Target, a DUF7668 domain-containing protein: MGIFDDFEYKEKCQNEEKVIEVLKKILRAIHLNNYRDIMDCVDGLEVDDVRELLEYIYDSLQLNDFDKIDEYGVECNFHPNYEYSQLQVYEFNDQTGFAVEYQMTSDSELVDLTLQLEFLYNEDGYKITSIDVDPG

Starting antibody Fv: VH: QVQLVQSGAEVKKPGASVKVSCKAFNYLFTNRAIHWVRQAPGQGLEWVGWIKANPDETNYAQKFQGRVTMTRDTSISTAYMELSRLRSDDTAVYYCARLPPFLRNSTIWGQGTMVTVSS VL: DIQMTQSPSSVSASVGDRVTIACRASESRPKNLNWYQQRPGKAPQLLIYAAKKLGSGVPSRFSGSGSGTDFTLTINSLQPEDFATYYCQQDRLDFLTFGGGTKLEIK

The two are predicted to dock like this:
């Protein structure tokens, strides 16, 4: 059961471990408040934008009495009767790539911040091309 | 880039219902809400509510509780807003929208759907 | 309830003028304030996001400032295409809240 099972371009998305590796690196960088490690994951980012992104995340945490973002794989420790997925993957309708969305937590509680990554297909599979955070 | 395309204009009588569609292009719904906002002729913007796909939730402005239902069909990348027991003061342009994420510099609004309620 | 108080409700100005529009929120969240421009018959278009960042293709004569609960949109050297209605908007606690709008009219 892979994250790409519903994709039309499944052949290009066989290596889901690459997505997980990037998520682990980015979430650890956010956890440590280390903008430079984020810069290493995605080409073409502006330093001031990444610094502002981290500042935004940590200001939002402080307003809600959270300390820091958990590392990859720490899910919410309370589960209502409805289902949710911490990680979702969406193929672009024009089939040029896909988006990855990850629901961030702090001390195993959901925060109102969704990590968004975009990947574009290339000759070797795909490459990460965008990082953002979407407030609820 | 995500684009939102809405269904066409509707003319309804008081007491009827209307269902407006909003189709997302380039990729499906995210964990983030699709918002519905209306604007009566000559008036400001009024939030109606939002719908999310993960977790599957809705949230409606108090004014619309009991009359509005928001649904989605992720297989066709489409959100819906249904407003029942229509009155003449429900005449408005209804927009679907997604807010910008932090680093991106665009909000995605549908083109609007005019709903006219007349006796 | 989160409320957005926008002032003035209308302003008359000439091409070349500087206009300032204020928006006050009843509660704050960091950098969650947006400004929209709406021309007659069109959907709103993003002008400023995160209080001060310019939307795509937005001219530098537009600027946003403020933090906490008090925010300002400034238009330097008005152009004919700037005569429109302007809305502030804040999303807090999963609600969208719009200001009442400021109609900018030609004098």
């Amino acid at each position: 059961m892979g994250i790409f099972d519903d994709f039309e371009y499944k052949e290009k998305c066989q290596n889901e471990e690459k997505v997980i590796e990037v998520l682990k690196k980015i979430l650890r960088a956010i956890h440590l408040n280390n903008y430079r490690d984020i810069m290493d994951c995605v080409d073409g980012l502006e330093v001031d934008d990444v610094r502002e992104l981290l500042e935004y995340i940590y200001d939002s945490l402080q307003l809600n009495d959270f300390d820091k973002i958990d590392e990859y794989g720490v899910e919410c420790n309370f589960h209502p009767n409805y289902e949710y997925s911490q990680l979702q993957v969406y193929e672009f309708n024009d089939q040029t790539g896909f988006a990855v969305e990850y629901q961030m937590t702090s001390d195993s509680e959901l925060v109102d911040l969704t990590l968004q990554l975009e990947f574009l297909y290339n000759e070797d599979g795909y490459k990460i091309t965008s990082i953002d955070v979407d407030p609820g | 880039q995500v684009q939102l395309v809405q269904s066409g204009a509707e003319v309804k009588k008081p007491g009827a219902s209307v269902k407006v569609s909003c189709k997302a292009f380039n990729y499906l719904f995210t964990n983030r809400a699709i918002h519905w906002v209306r604007q009566a002729p000559g008036q400001g913007l009024e939030w109606v509510g939002w719908i999310k796909a993960n977790p599957d939730e809705t949230n409606y402005a108090q004014k619309f509780q009991g009359r509005v239902t928001m649904t989605r069909d992720t297989s066709i990348s489409t959100a819906y807003m249904e407003l029942s027991r229509l009155r003449s003061d429900d005449t408005a342009v209804y927009y679907c929208a997604r807010l910008p994420p932090f680093l991106r510099n665009s909000t995605i609004w549908g083109q609007g759907t005019m709903v006219t309620v007349s006796s | 309830d989160i409320q957005m108080t926008q002032s003035p409700s209308s302003v008359s100005a000439s091409v070349g003028d500087r206009v300032t529009i204020a928006c006050r929120a009843s509660e704050s969240r960091p950098k969650n304030l947006n400004w929209y421009q709406q021309r007659p018959g069109k959907a709103p278009q993003l002008l400023i996001y995160a209080a001060k960042k310019l939307g795509s293709g937005v001219p530098s004569r537009f600027s946003g400032s403020g933090s906490g609960t008090d925010f300002t949109l400034t238009i330097n050297s008005l152009q004919p295409e700037d005569f429109a209605t302007y809305y502030c908007q804040q999303d807090r606690l999963d609600f969208l809240t719009f200001g009442g709008g400021t109609k900018l009219e030609i004098k």

The site is acidic, spanning a helical stretch (Asp49 to Asn64), strands (including Glu101 and Ser130 to Asp134) and neighboring loops. Binder residues are marked HC (heavy chain) or LC (light chain) and numbered sequentially along each chain; unmarked residues are the target's. All structures and binding changes here are computed, not measured.

Problem: What do HC A33K and HC P100G do to the starting design?

Solution: They are predicted to boost binding greatly, and both carry forward. In CDR-H1, HC Ala33 has no lasting contact, whereas lysine forms a salt bridge with Asp112, hydrogen-bonds to the Pro135 backbone and rests against Gly136. In CDR-H3, HC Gly100 only grazes Asp134 and Pro135. The added charge pair is a plausible cause, but the mutations' contributions cannot be separated here.

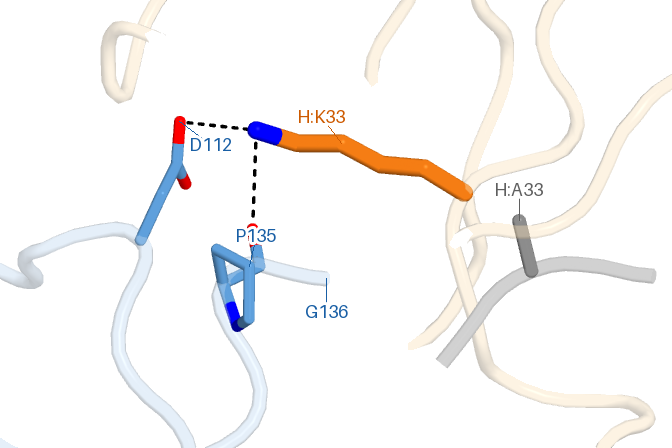
HC A33K, with the old side chain gray, the new one orange, and target Asp112, Pro135 and Gly136 blue. Each close-up shows one of several predicted models, with close polar atoms joined by dashes; the description keeps to bonds found in a majority of the models.

Problem: How does HC F102P fare?

Solution: The calculation strongly disfavors it. HC Phe102 lays its ring against Glu52, Leu53 and Tyr56, while its backbone hydrogen-bonds to Asp132 and Val133. No reliable complex emerges with proline, which lacks both the aromatic ring and a backbone NH and so probably disrupts both kinds of contact.

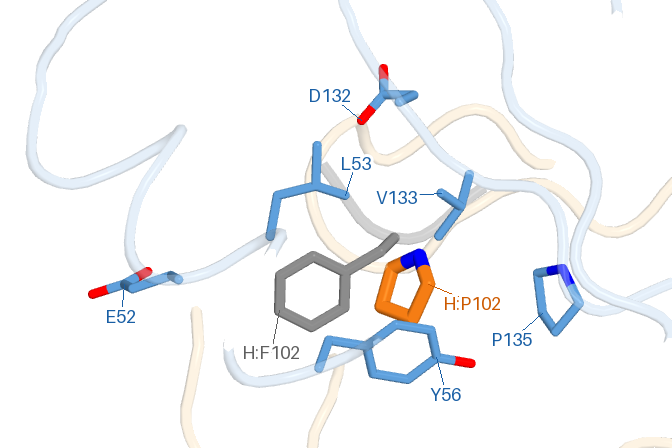
HC F102P beside Glu52, Leu53, Tyr56, Asp132 and Val133.

Problem: What follows from HC P55V with HC P101K?

Solution: This design is predicted to bind far more weakly. HC Pro55 in CDR-H2 sits against Tyr84 and Leu110, and HC Pro101 in CDR-H3 against Asp132 and Asp134. The replacements cannot be placed with confidence. Either proline may be holding its loop in shape.

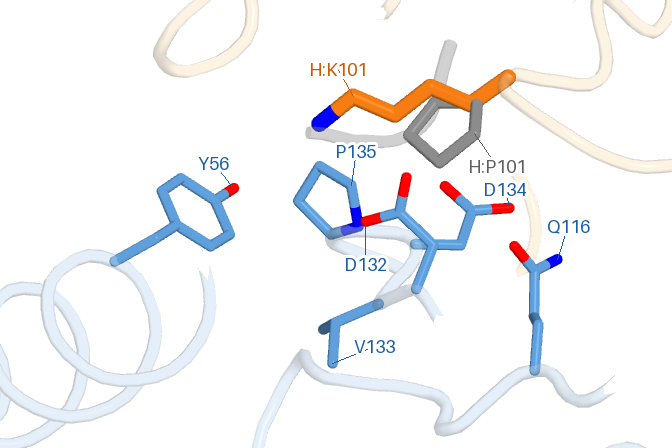
HC P101K near Tyr56, Asp132 and Asp134.

Problem: And HC P55F with HC F102M?

Solution: The pair is computed to be highly unfavorable, leaving the binding mode uncertain. Phenylalanine may crowd Tyr84 and Leu110, or flexible methionine may cover Leu53 and Tyr56 less well than a flat ring does.

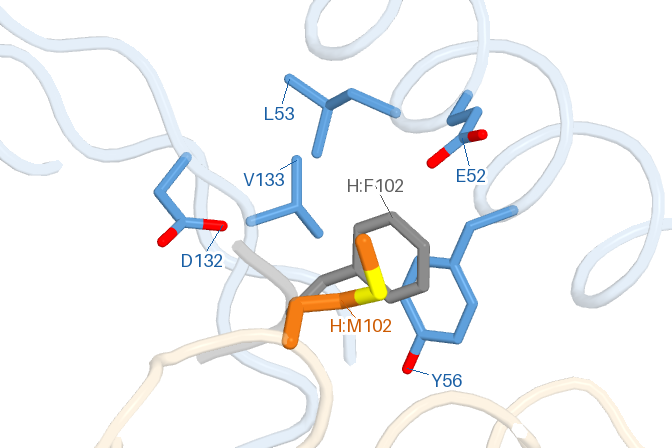
HC F102M laid onto the earlier design's pose, with Glu52, Leu53 and Tyr56.

Problem: How do HC R32Y and HC R104P affect binding?

Solution: They are predicted to diminish it sharply. HC Arg32 forms salt bridges with Glu101 and Asp134, which neutral tyrosine cannot replace. The HC Arg104 backbone hydrogen-bonds to Asp132, a link proline would probably break. Without a dependable structure, either could be responsible.

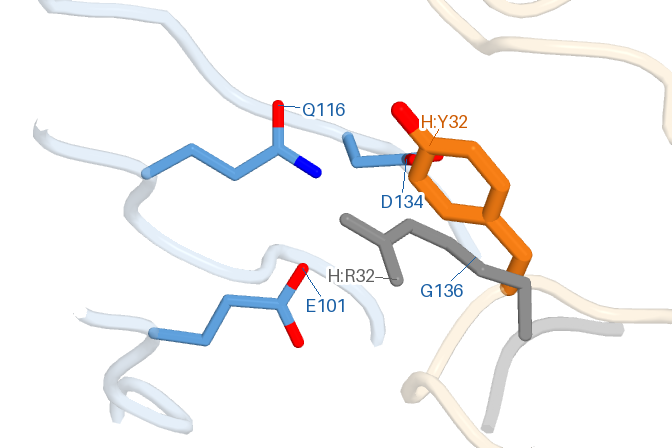
HC R32Y superposed on the earlier pose, with Glu101 and Asp134.

Problem: What about HC P101R with LC R92Y?

Solution: By the model, this design is much less likely to bind, and its placement is unresolved. Arginine may be too bulky where HC Pro101 meets Asp132 and Asp134, despite its complementary charge. In CDR-L3, tyrosine may also forfeit the hydrogen bond from LC Arg92 to the Leu63 backbone.

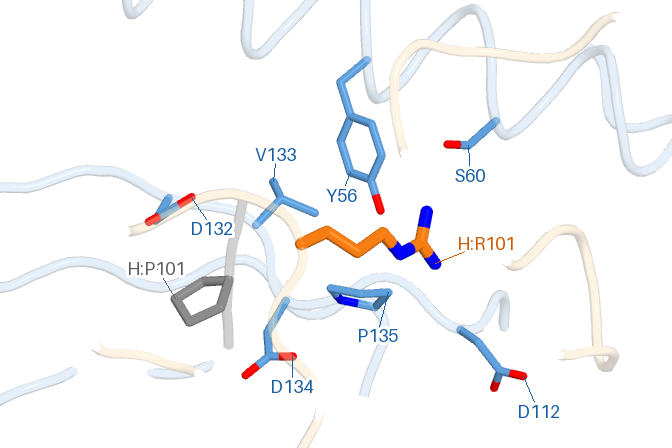
HC P101R overlaid on the earlier pose, with Tyr56, Asp132 and Asp134.

Problem: What does HC K33Y do alone?

Solution: Predicted binding becomes far weaker, with no trustworthy pose. Tyrosine cannot reproduce the salt bridge from HC Lys33 to Asp112 and may fit poorly beside Pro135 and Gly136. This single mutation suggests that the lysine itself matters.

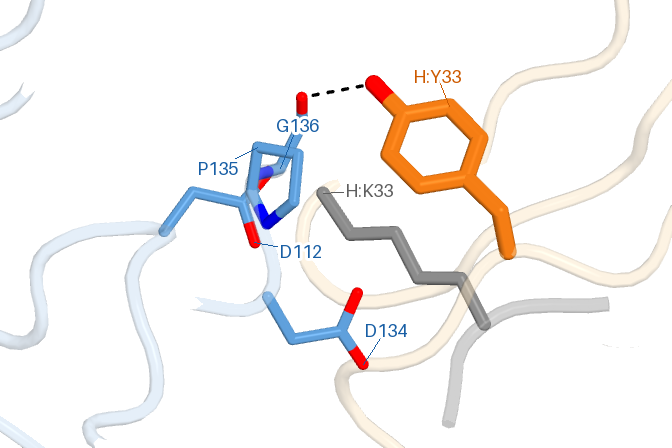
HC K33Y next to Asp112, Pro135 and Gly136.

Problem: How do HC F29V and HC T30P compare with the best design so far?

Solution: The calculation favors them, and both are kept. Neither CDR-H1 position touches the target consistently, before or after. Elsewhere, HC Arg32 trades its Asp134 contacts for packing against Gly136, and the HC Asn54 backbone gains a hydrogen bond to Gln103. The benefit may therefore come indirectly, through loop shape.

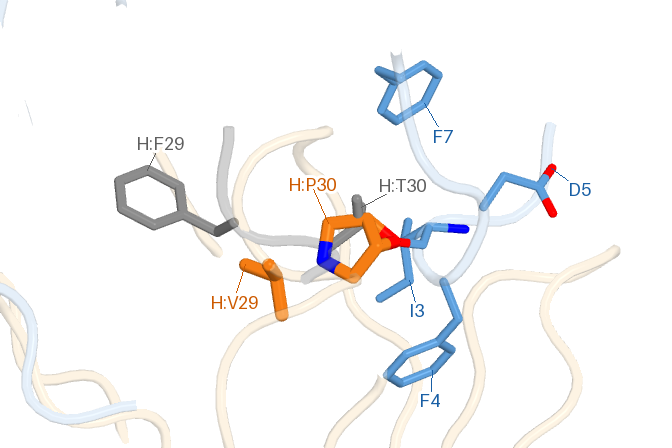
HC F29V and HC T30P, with Ile3, Phe4, Asp5 and Phe7.

Problem: What happens with HC L103W and HC R104P?

Solution: The result is computed to be very unfavorable. HC Leu103 nestles against Asp49, Leu53 and Asp132, HC Arg104 reaches Glu118 and Ser130, and both backbones hydrogen-bond to Asp132. The model finds no convincing arrangement afterward. Tryptophan may overfill the space, or proline may spoil the backbone bonding.

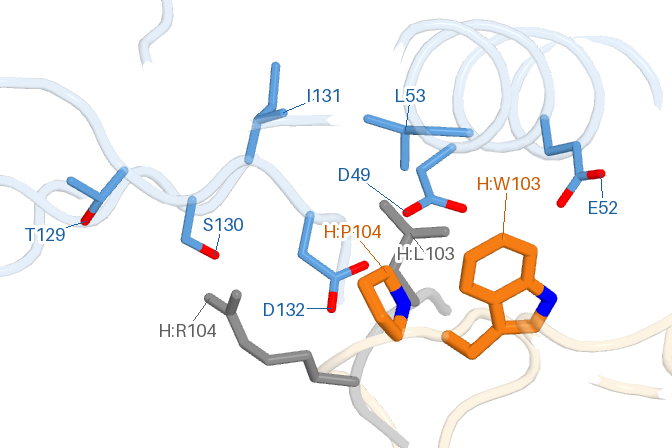
HC L103W and HC R104P among Asp49, Leu53, Ser130 and Asp132.

Problem: How does HC L28T with HC P101R turn out?

Solution: It is heavily disfavored by the calculation, and no pose is reliable. Threonine offers Tyr90 less nonpolar surface than HC Leu28 does. Every design replacing HC Pro101 has also fared badly, which casts suspicion on that change without isolating it.

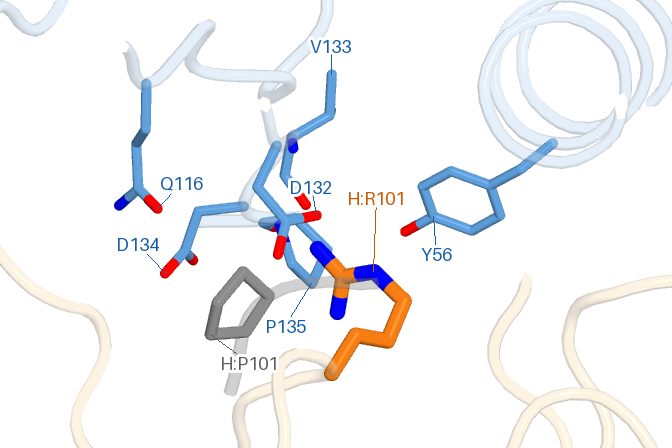
HC P101R placed on the earlier pose, near Gln116, Asp132 and Asp134.

Problem: What is the effect of LC D94Y?

Solution: The design is predicted to bind more tightly and becomes the best design so far. LC Asp94 in CDR-L3 merely brushes Asn64. Tyrosine lies against Asn64 and Asp112 and hydrogen-bonds to the Val111 backbone. Removing a negative charge near Asp112 may help too.

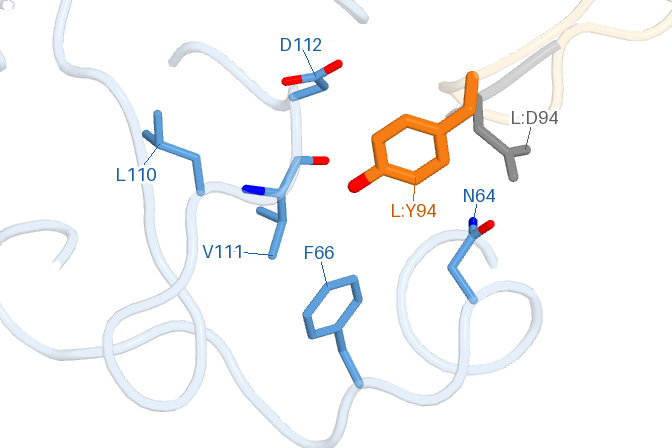
LC D94Y facing Asn64, Val111 and Asp112.

Problem: How does HC R104K compare?

Solution: Predicted binding is essentially unchanged, so arginine stays. Lysine keeps the hydrogen bond to Ser130 and the backbone link to Asp132 but loses the Glu118 salt bridge, which thus seems dispensable. Meanwhile, Asp134 switches its salt bridge from HC Arg98 to HC Arg32.

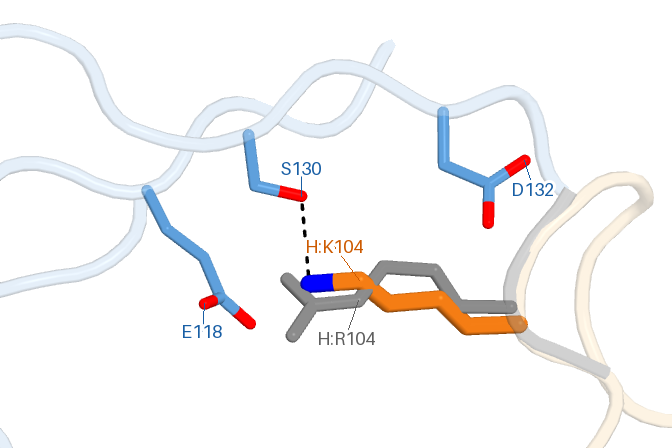
HC R104K alongside Glu118, Ser130 and Asp132.

Problem: What comes of HC K52T?

Solution: It is predicted to diminish binding greatly. HC Lys52 in CDR-H2 only skims Gln103 and Gly136, and threonine still skims Gly136, while LC Lys31 gains a salt bridge with Glu55. These contacts do not explain the drop, though losing positive charge near an acidic surface might contribute.

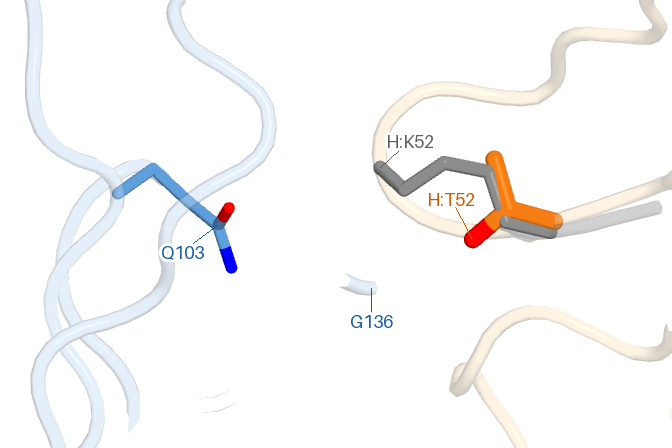
HC K52T with Gln103 and Gly136.

Problem: Where do HC P30L and LC Y94H lead?

Solution: By the model, this design is about equally likely to bind, and neither mutation is kept. HC Leu30, like the proline, makes no persistent contact. LC His94 touches Asn64 and Asp112 only lightly and lacks the Val111 hydrogen bond, while HC Lys33 loses its bond to Pro135. Shedding aspartate may thus matter more than gaining tyrosine, although the paired mutations could offset each other.

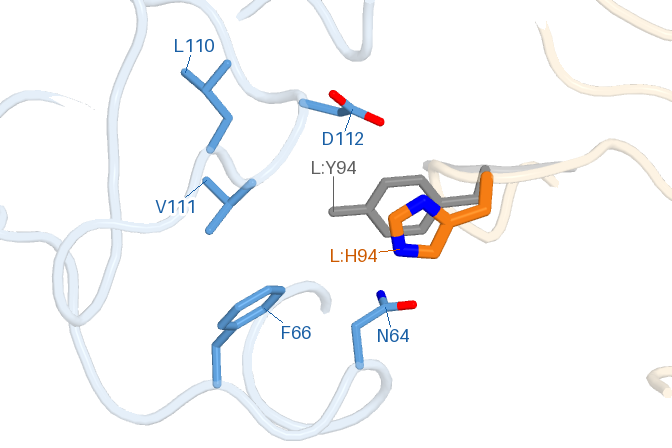
LC Y94H beside Asn64, Val111 and Asp112.

The best design overall carries HC F29V, HC T30P, HC A33K, HC P100G and LC D94Y, and is predicted to bind far more tightly than the start: VH: QVQLVQSGAEVKKPGASVKVSCKAFNYLVPNRKIHWVRQAPGQGLEWVGWIKANPDETNYAQKFQGRVTMTRDTSISTAYMELSRLRSDDTAVYYCARLGPFLRNSTIWGQGTMVTVSS VL: DIQMTQSPSSVSASVGDRVTIACRASESRPKNLNWYQQRPGKAPQLLIYAAKKLGSGVPSRFSGSGSGTDFTLTINSLQPEDFATYYCQQDRLYFLTFGGGTKLEIK

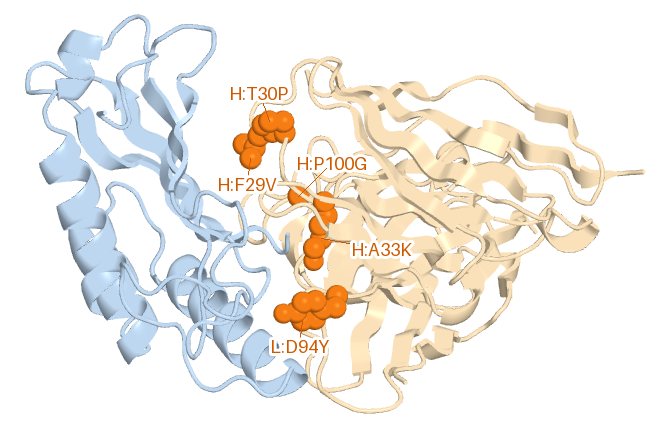
The final complex, with the target pale blue, the binder pale orange and side chains that differ from the start as orange spheres.

The predictions favor a CDR-H3 that spans helix and strand: compact HC Pro101, aromatic HC Phe102 and aliphatic HC Leu103, with the backbone of HC positions 102 to 104 free to hydrogen-bond to Asp132. Around it, they favor positive side chains facing acidic ones, notably HC Lys33 at Asp112 and probably HC Arg32 at Glu101. They also favor keeping HC Lys52 and, less certainly, HC Pro55. HC position 104 accepts arginine or lysine, LC position 94 prefers tyrosine to aspartate, and HC Val29 with HC Pro30 appears to help indirectly. They argue against proline at HC position 102, tyrosine at HC position 33 and threonine at HC position 52. From paired mutations only, they also warn against proline at HC position 104 and long basic side chains at HC position 101.